# Mutating an antibody Fv against a HEAT repeat protein

The target is a HEAT repeat domain-containing protein from Desulfobacterales: MHRTTKNDPFGNLMDWGPVLDILGELADDGKLTKYQPGLIRILRYKGNWQLREEALKRVGEVQEPSDELILQVIDILDDDNIYYDARILAGNALVQLLKNLPDNYNHEISTAVQKVIDKHRKIPQPRFFKNALEYFHSELRQTPLFMN

The starting Fv, numbered sequentially along each chain, is: VH: EVQLQESGPSLVKPSQTLSLTCSVTGDSVTLNLWSWIRKFPGNKLEYMGYIFFGGITFYHPSLKSRISITRDTSKNQYYLQLNSVTTEDTATYYCARIPYDYWGQGTSVTVSS VL: DIVLTQSPATLSVTPGDSVSLSCRASQSVHNFLHWYQQKSHESPRLLIKYATTLESGIPSRFSGSGSGTDFTLSINSVETEDFGMYFCQQLKENPPTFGGGTKLEIK

In silico complex, binder last:
């Protein structure tokens, strides 16, 4: 399905040039929060790694992120089949998104984050990625979700 | 398209500070990990350090006492400062994005009286 | 520091030959090893990442194998454009270290 909707203006993801243009315009205008369903679709699209990476660079700017968006970003961070540089972008986006959460506690999100951290302490990682994960964990502990 | 370009002096006197600039286009210096690497005469490559999110830095232990890596987000640049240079610091200096998929062209620096 | 030993230091071949370049680590680096090509007056070019993954845009005649301490870069049917220096790099531990290089030259 390549039709646009009011919350997904991106169209056909195989036509990535126009998708990138729309993403950049919406991000530069501070309008990404309205289009979270479209962002989630881009983040799930495995056909173009560059498109996903460009979305990861901007998705942390979303105000009032939905649980689905946050969990999608966590899934990218956790995916051993995704290149480390994209996963690092996801970790930074996650830190930004969790700073924007309301004071409501969300056990599902905090549990998902802790599972990612625990898993990646147990498997071999290149040092630069271990350093990135340590940084993200330190920053996440300072967000409302993990304070207390 | 990510591109990196080194700039700075080609000649530095011993005991001075070497200062180099990496200009980045196609990516933000506030995202990802940005490194300095040098190649000595005789083709030996040496990692020097990198700057990371929040301005956090990681340095080669042998350089830690005299290296500084910083950035200017408004110019989308990051910098190398190497204090108290000697002739042994003569090398070609590269900026590179970790995990080393994009490199600058390199800049040759000679440390000589 | 993890020492990477590359052999041979120089490898002289005729175009069309198939070659293997060795990189041996002083301790296990798992698969966190990259291979680079550097031609005269150019910056390093990433060929193989994480021991076996071919970088986008690199010809399929290049391949990488190995894990742990012993790694091989293979070039099937060397072309004239392949002559130059080849370096391995480990990313398992700080500082990331490079091998001394192998020069691939025309016979």
């Amino acid at each position: 399905m390549h039709r646009t909707t009011k919350n997904d203006p991106f169209g056909n993801l195989m036509d990535w040039g126009p998708v990138l243009d729309i993403l950049g315009e919406l991000a530069d205008d501070g309008k990404l929060t309205k289009y979270q369903p479209g962002l989630i679709r881009i983040l799930r699209y495995k056909g173009n790694w560059q498109l996903r990476e460009e979305a990861l660079k901007r998705v942390g700017e979303v105000q009032e992120p939905s649980d689905e968006l946050i969990l999608q970003v966590i899934d990218i961070l956790d995916d051993d089949n995704i290149y480390y540089d994209a996963r690092i972008l996801a970790g930074n986006a996650l830190v930004q998104l969790l700073k924007n959460l309301p004071d409501n506690y969300n056990h599902e999100i905090s549990t998902a984050v802790q599972k990612v951290i625990d898993k990646h302490r147990k498997i071999p990682q290149p040092r630069f990625f271990k350093n990135a994960l340590e940084y993200f964990h330190s920053e996440l502990r300072q967000t409302p979700l993990f304070m207390n | 398209e990510v591109q990196l370009q080194e700039s700075g002096p080609s000649l530095v006197k011993p005991s001075q500070t070497l200062s180099l600039t990496c200009s980045v286009t196609g990516d933000s210096v506030t995202l990802n990990l940005w490194s300095w690497i040098r190649k000595f005469p005789g083709n030996k490559l040496e990692y020097m350090g990198y700057i990371f999110f929040g301005g956090i830095t990681f340095y080669h232990p042998s350089l830690k006492s005299r290296i500084s890596i910083t950035r200017d987000t408004s110019k989308n640049q990051y910098y190398l400062q190497l204090n108290s240079v000697t002739t042994e610091d003569t090398a070609t200096y590269y900026c590179a994005r970790i995990p080393y998929d994009y490199w600058g062209q390199g800049t040759s620096v000679t440390v000589s009286s | 520091d993890i020492v990477l030993t590359q052999s041979p230091a120089t490898l002289s071949v005729t175009p069309g030959d198939s070659v293997s370049l060795s990189c041996r680590a002083s301790q296990s680096v798992h698969n966190f090893l990259h291979w680079y090509q550097q031609k005269s007056h150019e910056s390093p070019r990433l060929l193989i990442k994480y021991a076996t993954t071919l970088e986008s845009g690199i010809p399929s005649r290049f391949s990488g194998s190995g894990s742990g301490t012993d790694f091989t870069l293979s070039i099937n049917s060397v072309e004239t454009e392949d002559f130059g220096m080849y370096f391995c790099q480990q990313l398992k531990e700080n500082p990331p270290t490079f091998g001394g290089g192998t020069k691939l030259e025309i016979k």

All structures and outcomes here are computed rather than measured, with each effect judged by comparing predicted interfaces.

1. Heavy Phe52, in CDR-H2, rests against target Ala132 and Tyr135. Does heavy F52Y disrupt association with the target? Yes, predicted association is weaker than for the starting design, which is the baseline until a mutant improves on it. Tyr52 keeps target Tyr135 but trades Ala132 for Asn131. The added hydroxyl may suit this largely nonpolar spot poorly.

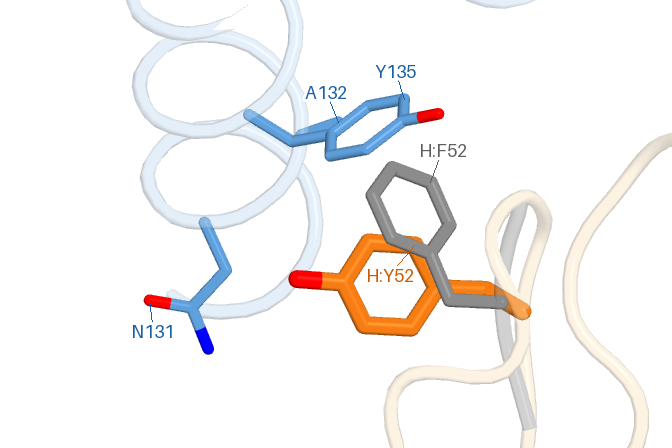
Heavy F52Y, with the old side chain gray, the new one orange, and target Asn131, Ala132 and Tyr135 blue. In every panel, a dashed line is a polar contact in that particular model; the text follows the consensus of the predictions, so the two can differ.

2. Light Leu91, in CDR-L3, touches target Phe128 and shares a backbone-to-backbone hydrogen bond with target Arg127. Would light L91T bind any differently from the baseline? Yes, it is predicted to bind far more weakly. The mutant cannot be placed reliably, but threonine is plausibly too short and polar to cover the ring.

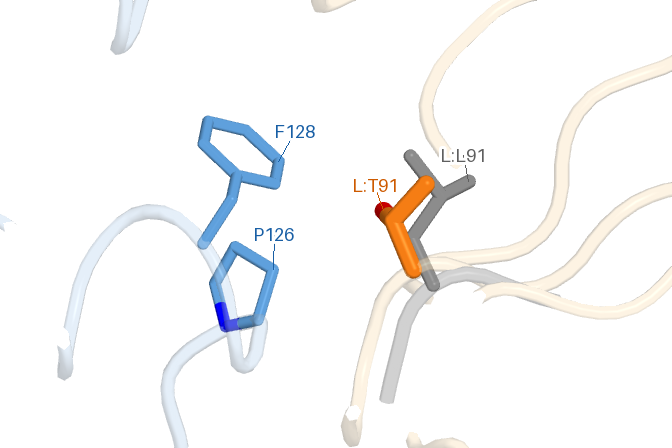
Light L91T, overlaid on the baseline's pose, with target Pro126 and Phe128.

3. Heavy Leu33, in CDR-H1, lies against target Ile88 and Phe128. Does binding get worse or better with heavy L33V? Much worse, according to the prediction, and no dependable pose emerges. Valine is also hydrophobic, so leucine's reach and shape probably matter.

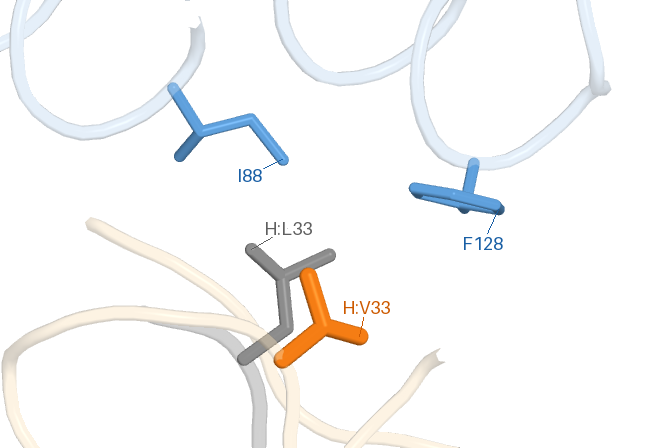
Heavy L33V beside target Ile88 and Phe128.

4. Light Glu93, in CDR-L3, forms a salt bridge with target Arg127. Does light E93V help, hurt or make no difference? It hurts predicted binding badly. The new contacts are uncertain, but valine has no charge to offer the arginine, which likely explains the drop.

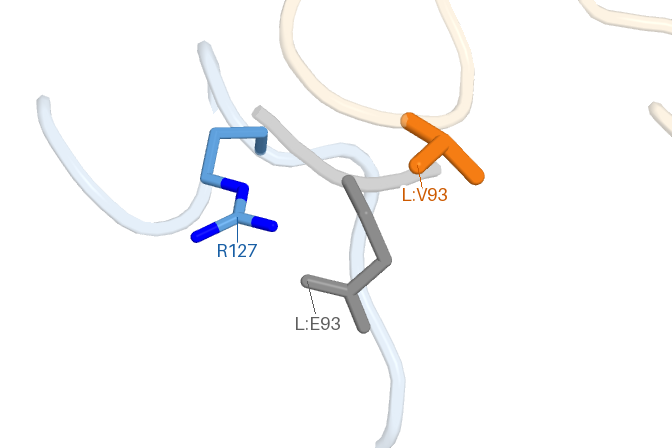
Light E93V beside target Arg127.

5. Light E93I replaces the same partner of target Arg127 with isoleucine. Does it give better affinity than the baseline has? No, predicted affinity is far poorer, and the pose is unresolved. A larger hydrophobic group seems no substitute for the carboxylate.

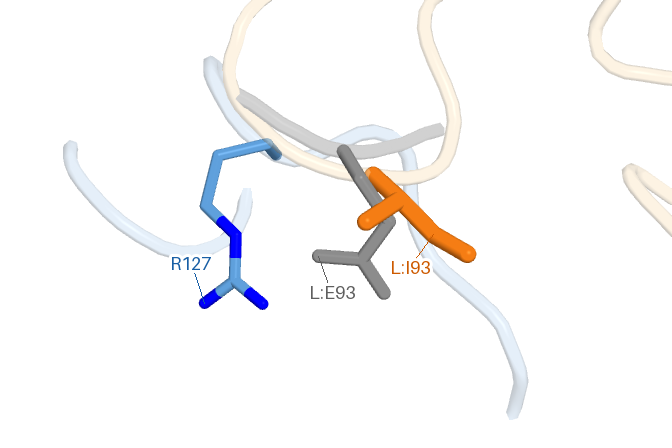
Light E93I, overlaid on the baseline's pose, with target Arg127.

6. Light His30, in CDR-L1, sits against target Pro124. How does light H30W change binding? It sharply erodes modelled binding, leaving no trustworthy arrangement of the complex. Tryptophan often stacks well on proline, but its double ring may be too bulky here.

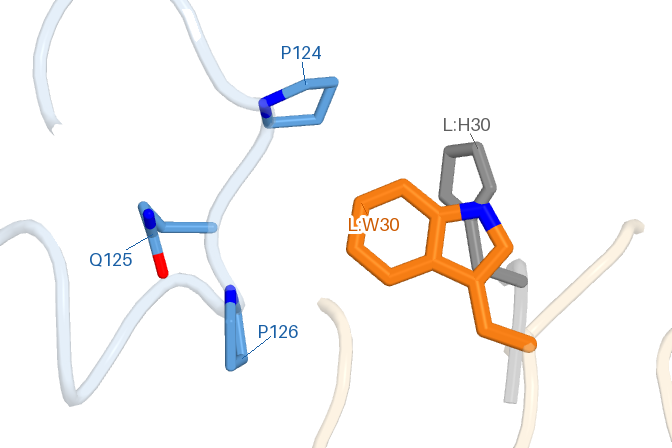
Light H30W near target Pro124, Gln125 and Pro126.

7. Heavy Leu31, in CDR-H1, leans on target Lys57, while light Leu91 meets target Phe128 and the Arg127 backbone. Does heavy L31I/light L91Q disrupt association? Yes, severely in the prediction, and the new contacts cannot be assigned. A polar glutamine beside Phe128 is a plausible cause, though the two mutations' effects cannot be separated.

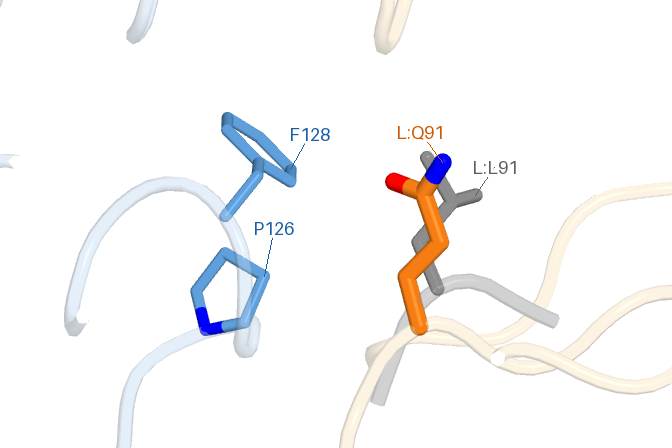
The light L91Q mutation beside target Pro126 and Phe128.

8. Light Asn94, in CDR-L3, touches target Arg127. Would light N94H bind any differently from the baseline? Yes, it is expected to bind much more weakly. His94 still touches Arg127, so the contacts do not explain the loss. The larger ring may simply fit less comfortably.

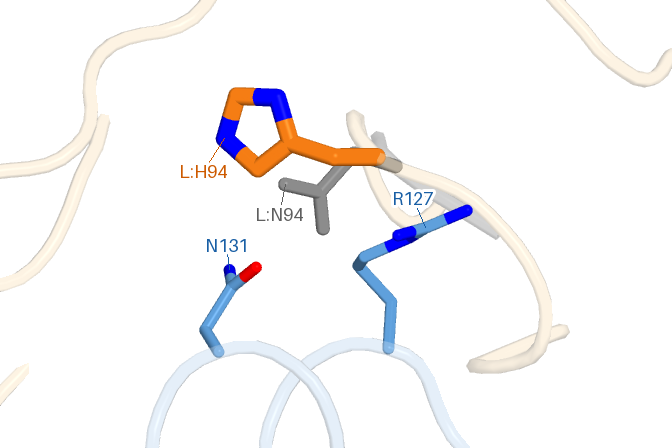
Light N94H with target Arg127 and Asn131.

9. Light L91Y puts an aromatic ring where leucine meets target Phe128 and the Arg127 backbone. Does binding get worse or better? Predicted binding gets far worse, with no settled pose. Taken with the threonine and glutamine mutants, this suggests a snug site suited to a medium-sized, nonpolar side chain.

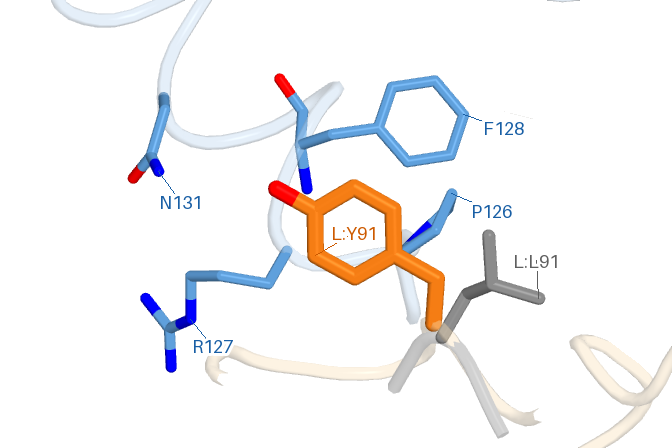
Light L91Y, overlaid on the baseline's pose, with target Pro126, Arg127, Phe128 and Asn131.

10. Heavy F52L removes the ring that contacts target Ala132 and Tyr135. Does it help, hurt or make no difference? It helps predicted binding, and this mutant becomes the baseline. Leu52 retains only the Tyr135 contact, so the contacts alone do not account for the gain. A smaller nonpolar group may settle more easily against this helix.

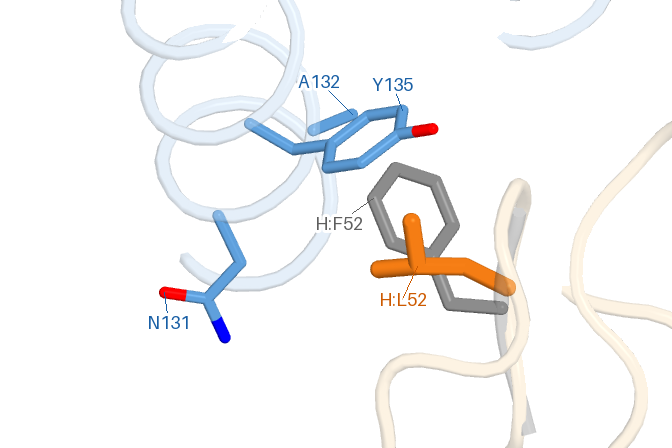
Heavy F52L with target Asn131, Ala132 and Tyr135.

11. Heavy L33Y enlarges the side chain lying against target Ile88 and Phe128. Does it give better affinity than the new baseline has? No, computed affinity is much poorer, and the binder's placement is uncertain. Tyrosine probably crowds a hydrophobic patch that leucine fits well.

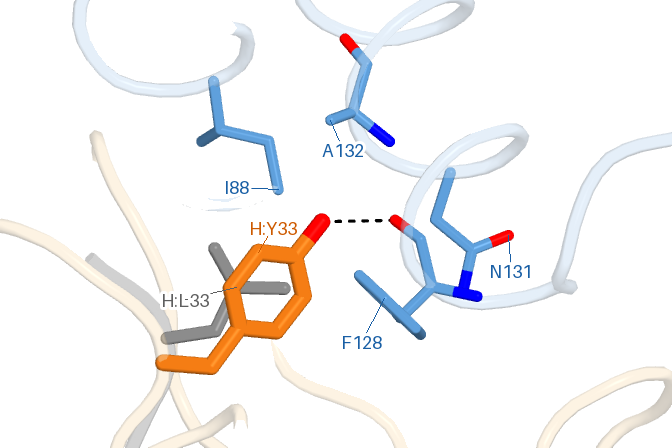
Heavy L33Y among target Ile88, Phe128, Asn131 and Ala132.

12. In CDR-H2, heavy Leu52 touches target Tyr135 and heavy Phe58 touches target Asn131. How does heavy L52V/F58Y change binding? It erodes predicted binding. Tyr58 still meets Asn131, but Val52 has no consistent partner on the target. Valine may be too short, although a cost from the tyrosine cannot be excluded.

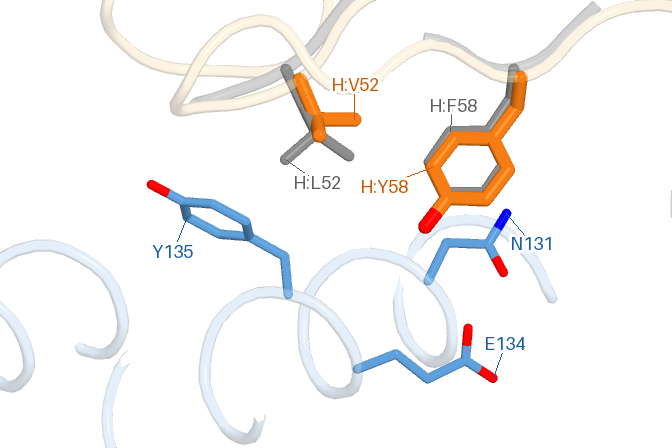
Heavy L52V/F58Y with target Asn131, Glu134 and Tyr135.

13. Heavy Asn32, in CDR-H1, only grazes target Asp85 and Leu89. Does heavy N32R disrupt association? No, it is predicted to promote association, and the mutation joins the baseline. Arg32 forms salt bridges with target Glu53 and Asp85 and lies against Leu89. Reaching two carboxylates apparently outweighs repulsion from nearby target Lys57.

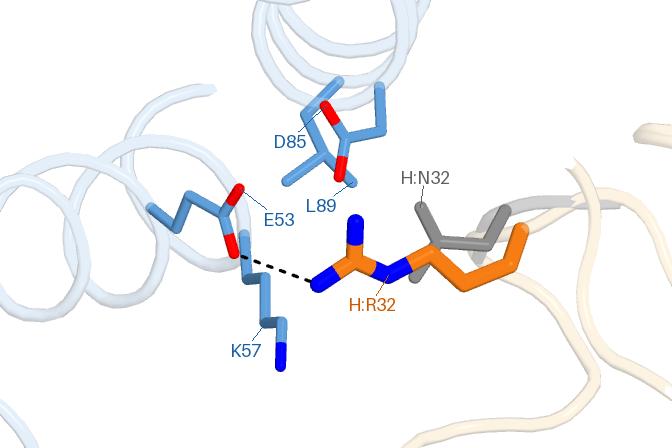
Heavy N32R with target Glu53, Lys57, Asp85 and Leu89.

14. Heavy Leu31 contacts target Lys57, and light Asn94 contacts target Arg127. Would heavy L31Y/light N94D bind any differently from the baseline? Yes, it is predicted to bind more strongly, and both mutations are kept. Tyr31 still rests on target Lys57, hydrogen bonds to its backbone and reaches Leu89. Asp94 stays against target Arg127 and gains a hydrogen bond to Asn131. These additions seem to outweigh a lost contact between light Lys49 and target Tyr83, but neither mutation can be credited alone.

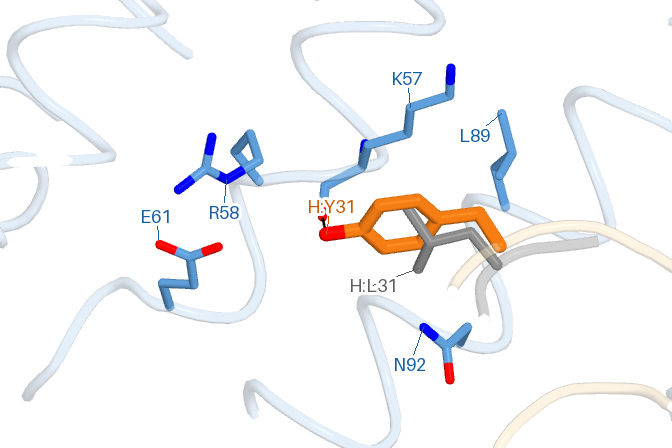
The heavy L31Y mutation with target Lys57, Arg58, Glu61, Leu89 and Asn92.

15. Heavy L33G removes the side chain that meets target Ile88 and Phe128. Does binding get worse or better? Worse, by prediction, so the baseline stands. Gly33 makes no lasting contact, heavy Tyr50 picks up target Phe128, and heavy Leu52 shifts from target Tyr135 to Ala132. Light Lys92 also no longer sits near the like charge of target Lys130. This rearrangement may partly offset the missing hydrophobic contact.

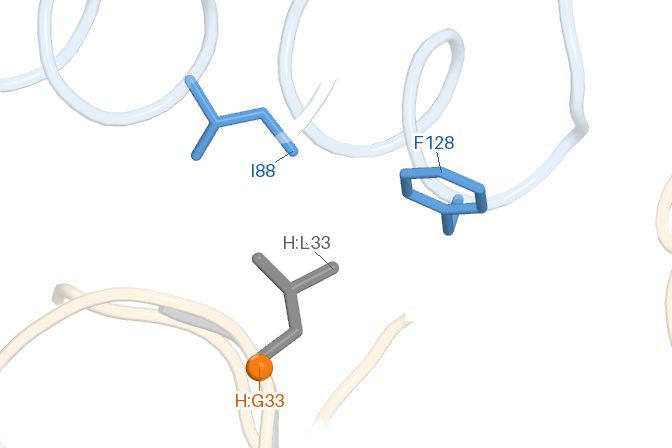
Heavy L33G beside target Ile88 and Phe128.

The best design is mutant 14, which carries heavy L31Y/N32R/F52L and light N94D and is predicted, with a confidently modelled interface, to bind far better than the start: VH: EVQLQESGPSLVKPSQTLSLTCSVTGDSVTYRLWSWIRKFPGNKLEYMGYILFGGITFYHPSLKSRISITRDTSKNQYYLQLNSVTTEDTATYYCARIPYDYWGQGTSVTVSS VL: DIVLTQSPATLSVTPGDSVSLSCRASQSVHNFLHWYQQKSHESPRLLIKYATTLESGIPSRFSGSGSGTDFTLSINSVETEDFGMYFCQQLKEDPPTFGGGTKLEIK

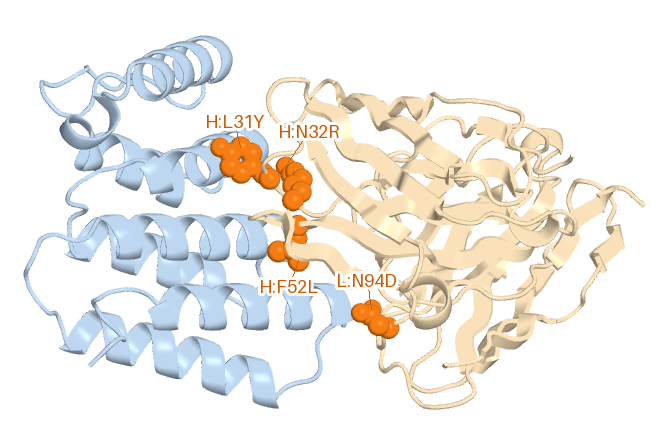
The final complex, with the target pale blue, the binder pale orange and side chains that differ from the start as orange spheres.

The predictions favor leucine at heavy 33 and light 91, both against target Phe128. Around target Arg127, they favor glutamate at light 93 for the salt bridge, alongside backbone hydrogen bonds from light 91 and 92. Target Tyr135 is best served at heavy 52 by leucine, with the unmutated heavy Phe53 and Ile56 adding nonpolar contact.

At heavy 32, a long, positive side chain reaches target Glu53 and Asp85, although heavy Arg97's original salt bridge to Asp85 is absent from the final model. Tyrosine at heavy 31 and aspartate at light 94 are favored as a pair, each adding a hydrogen bond while keeping an existing contact.

The predictions argue against resizing either leucine beside target Phe128, swapping light Glu93 for a hydrophobic residue, putting tyrosine at heavy 52, or placing a bulkier aromatic side chain at light 30 or 94.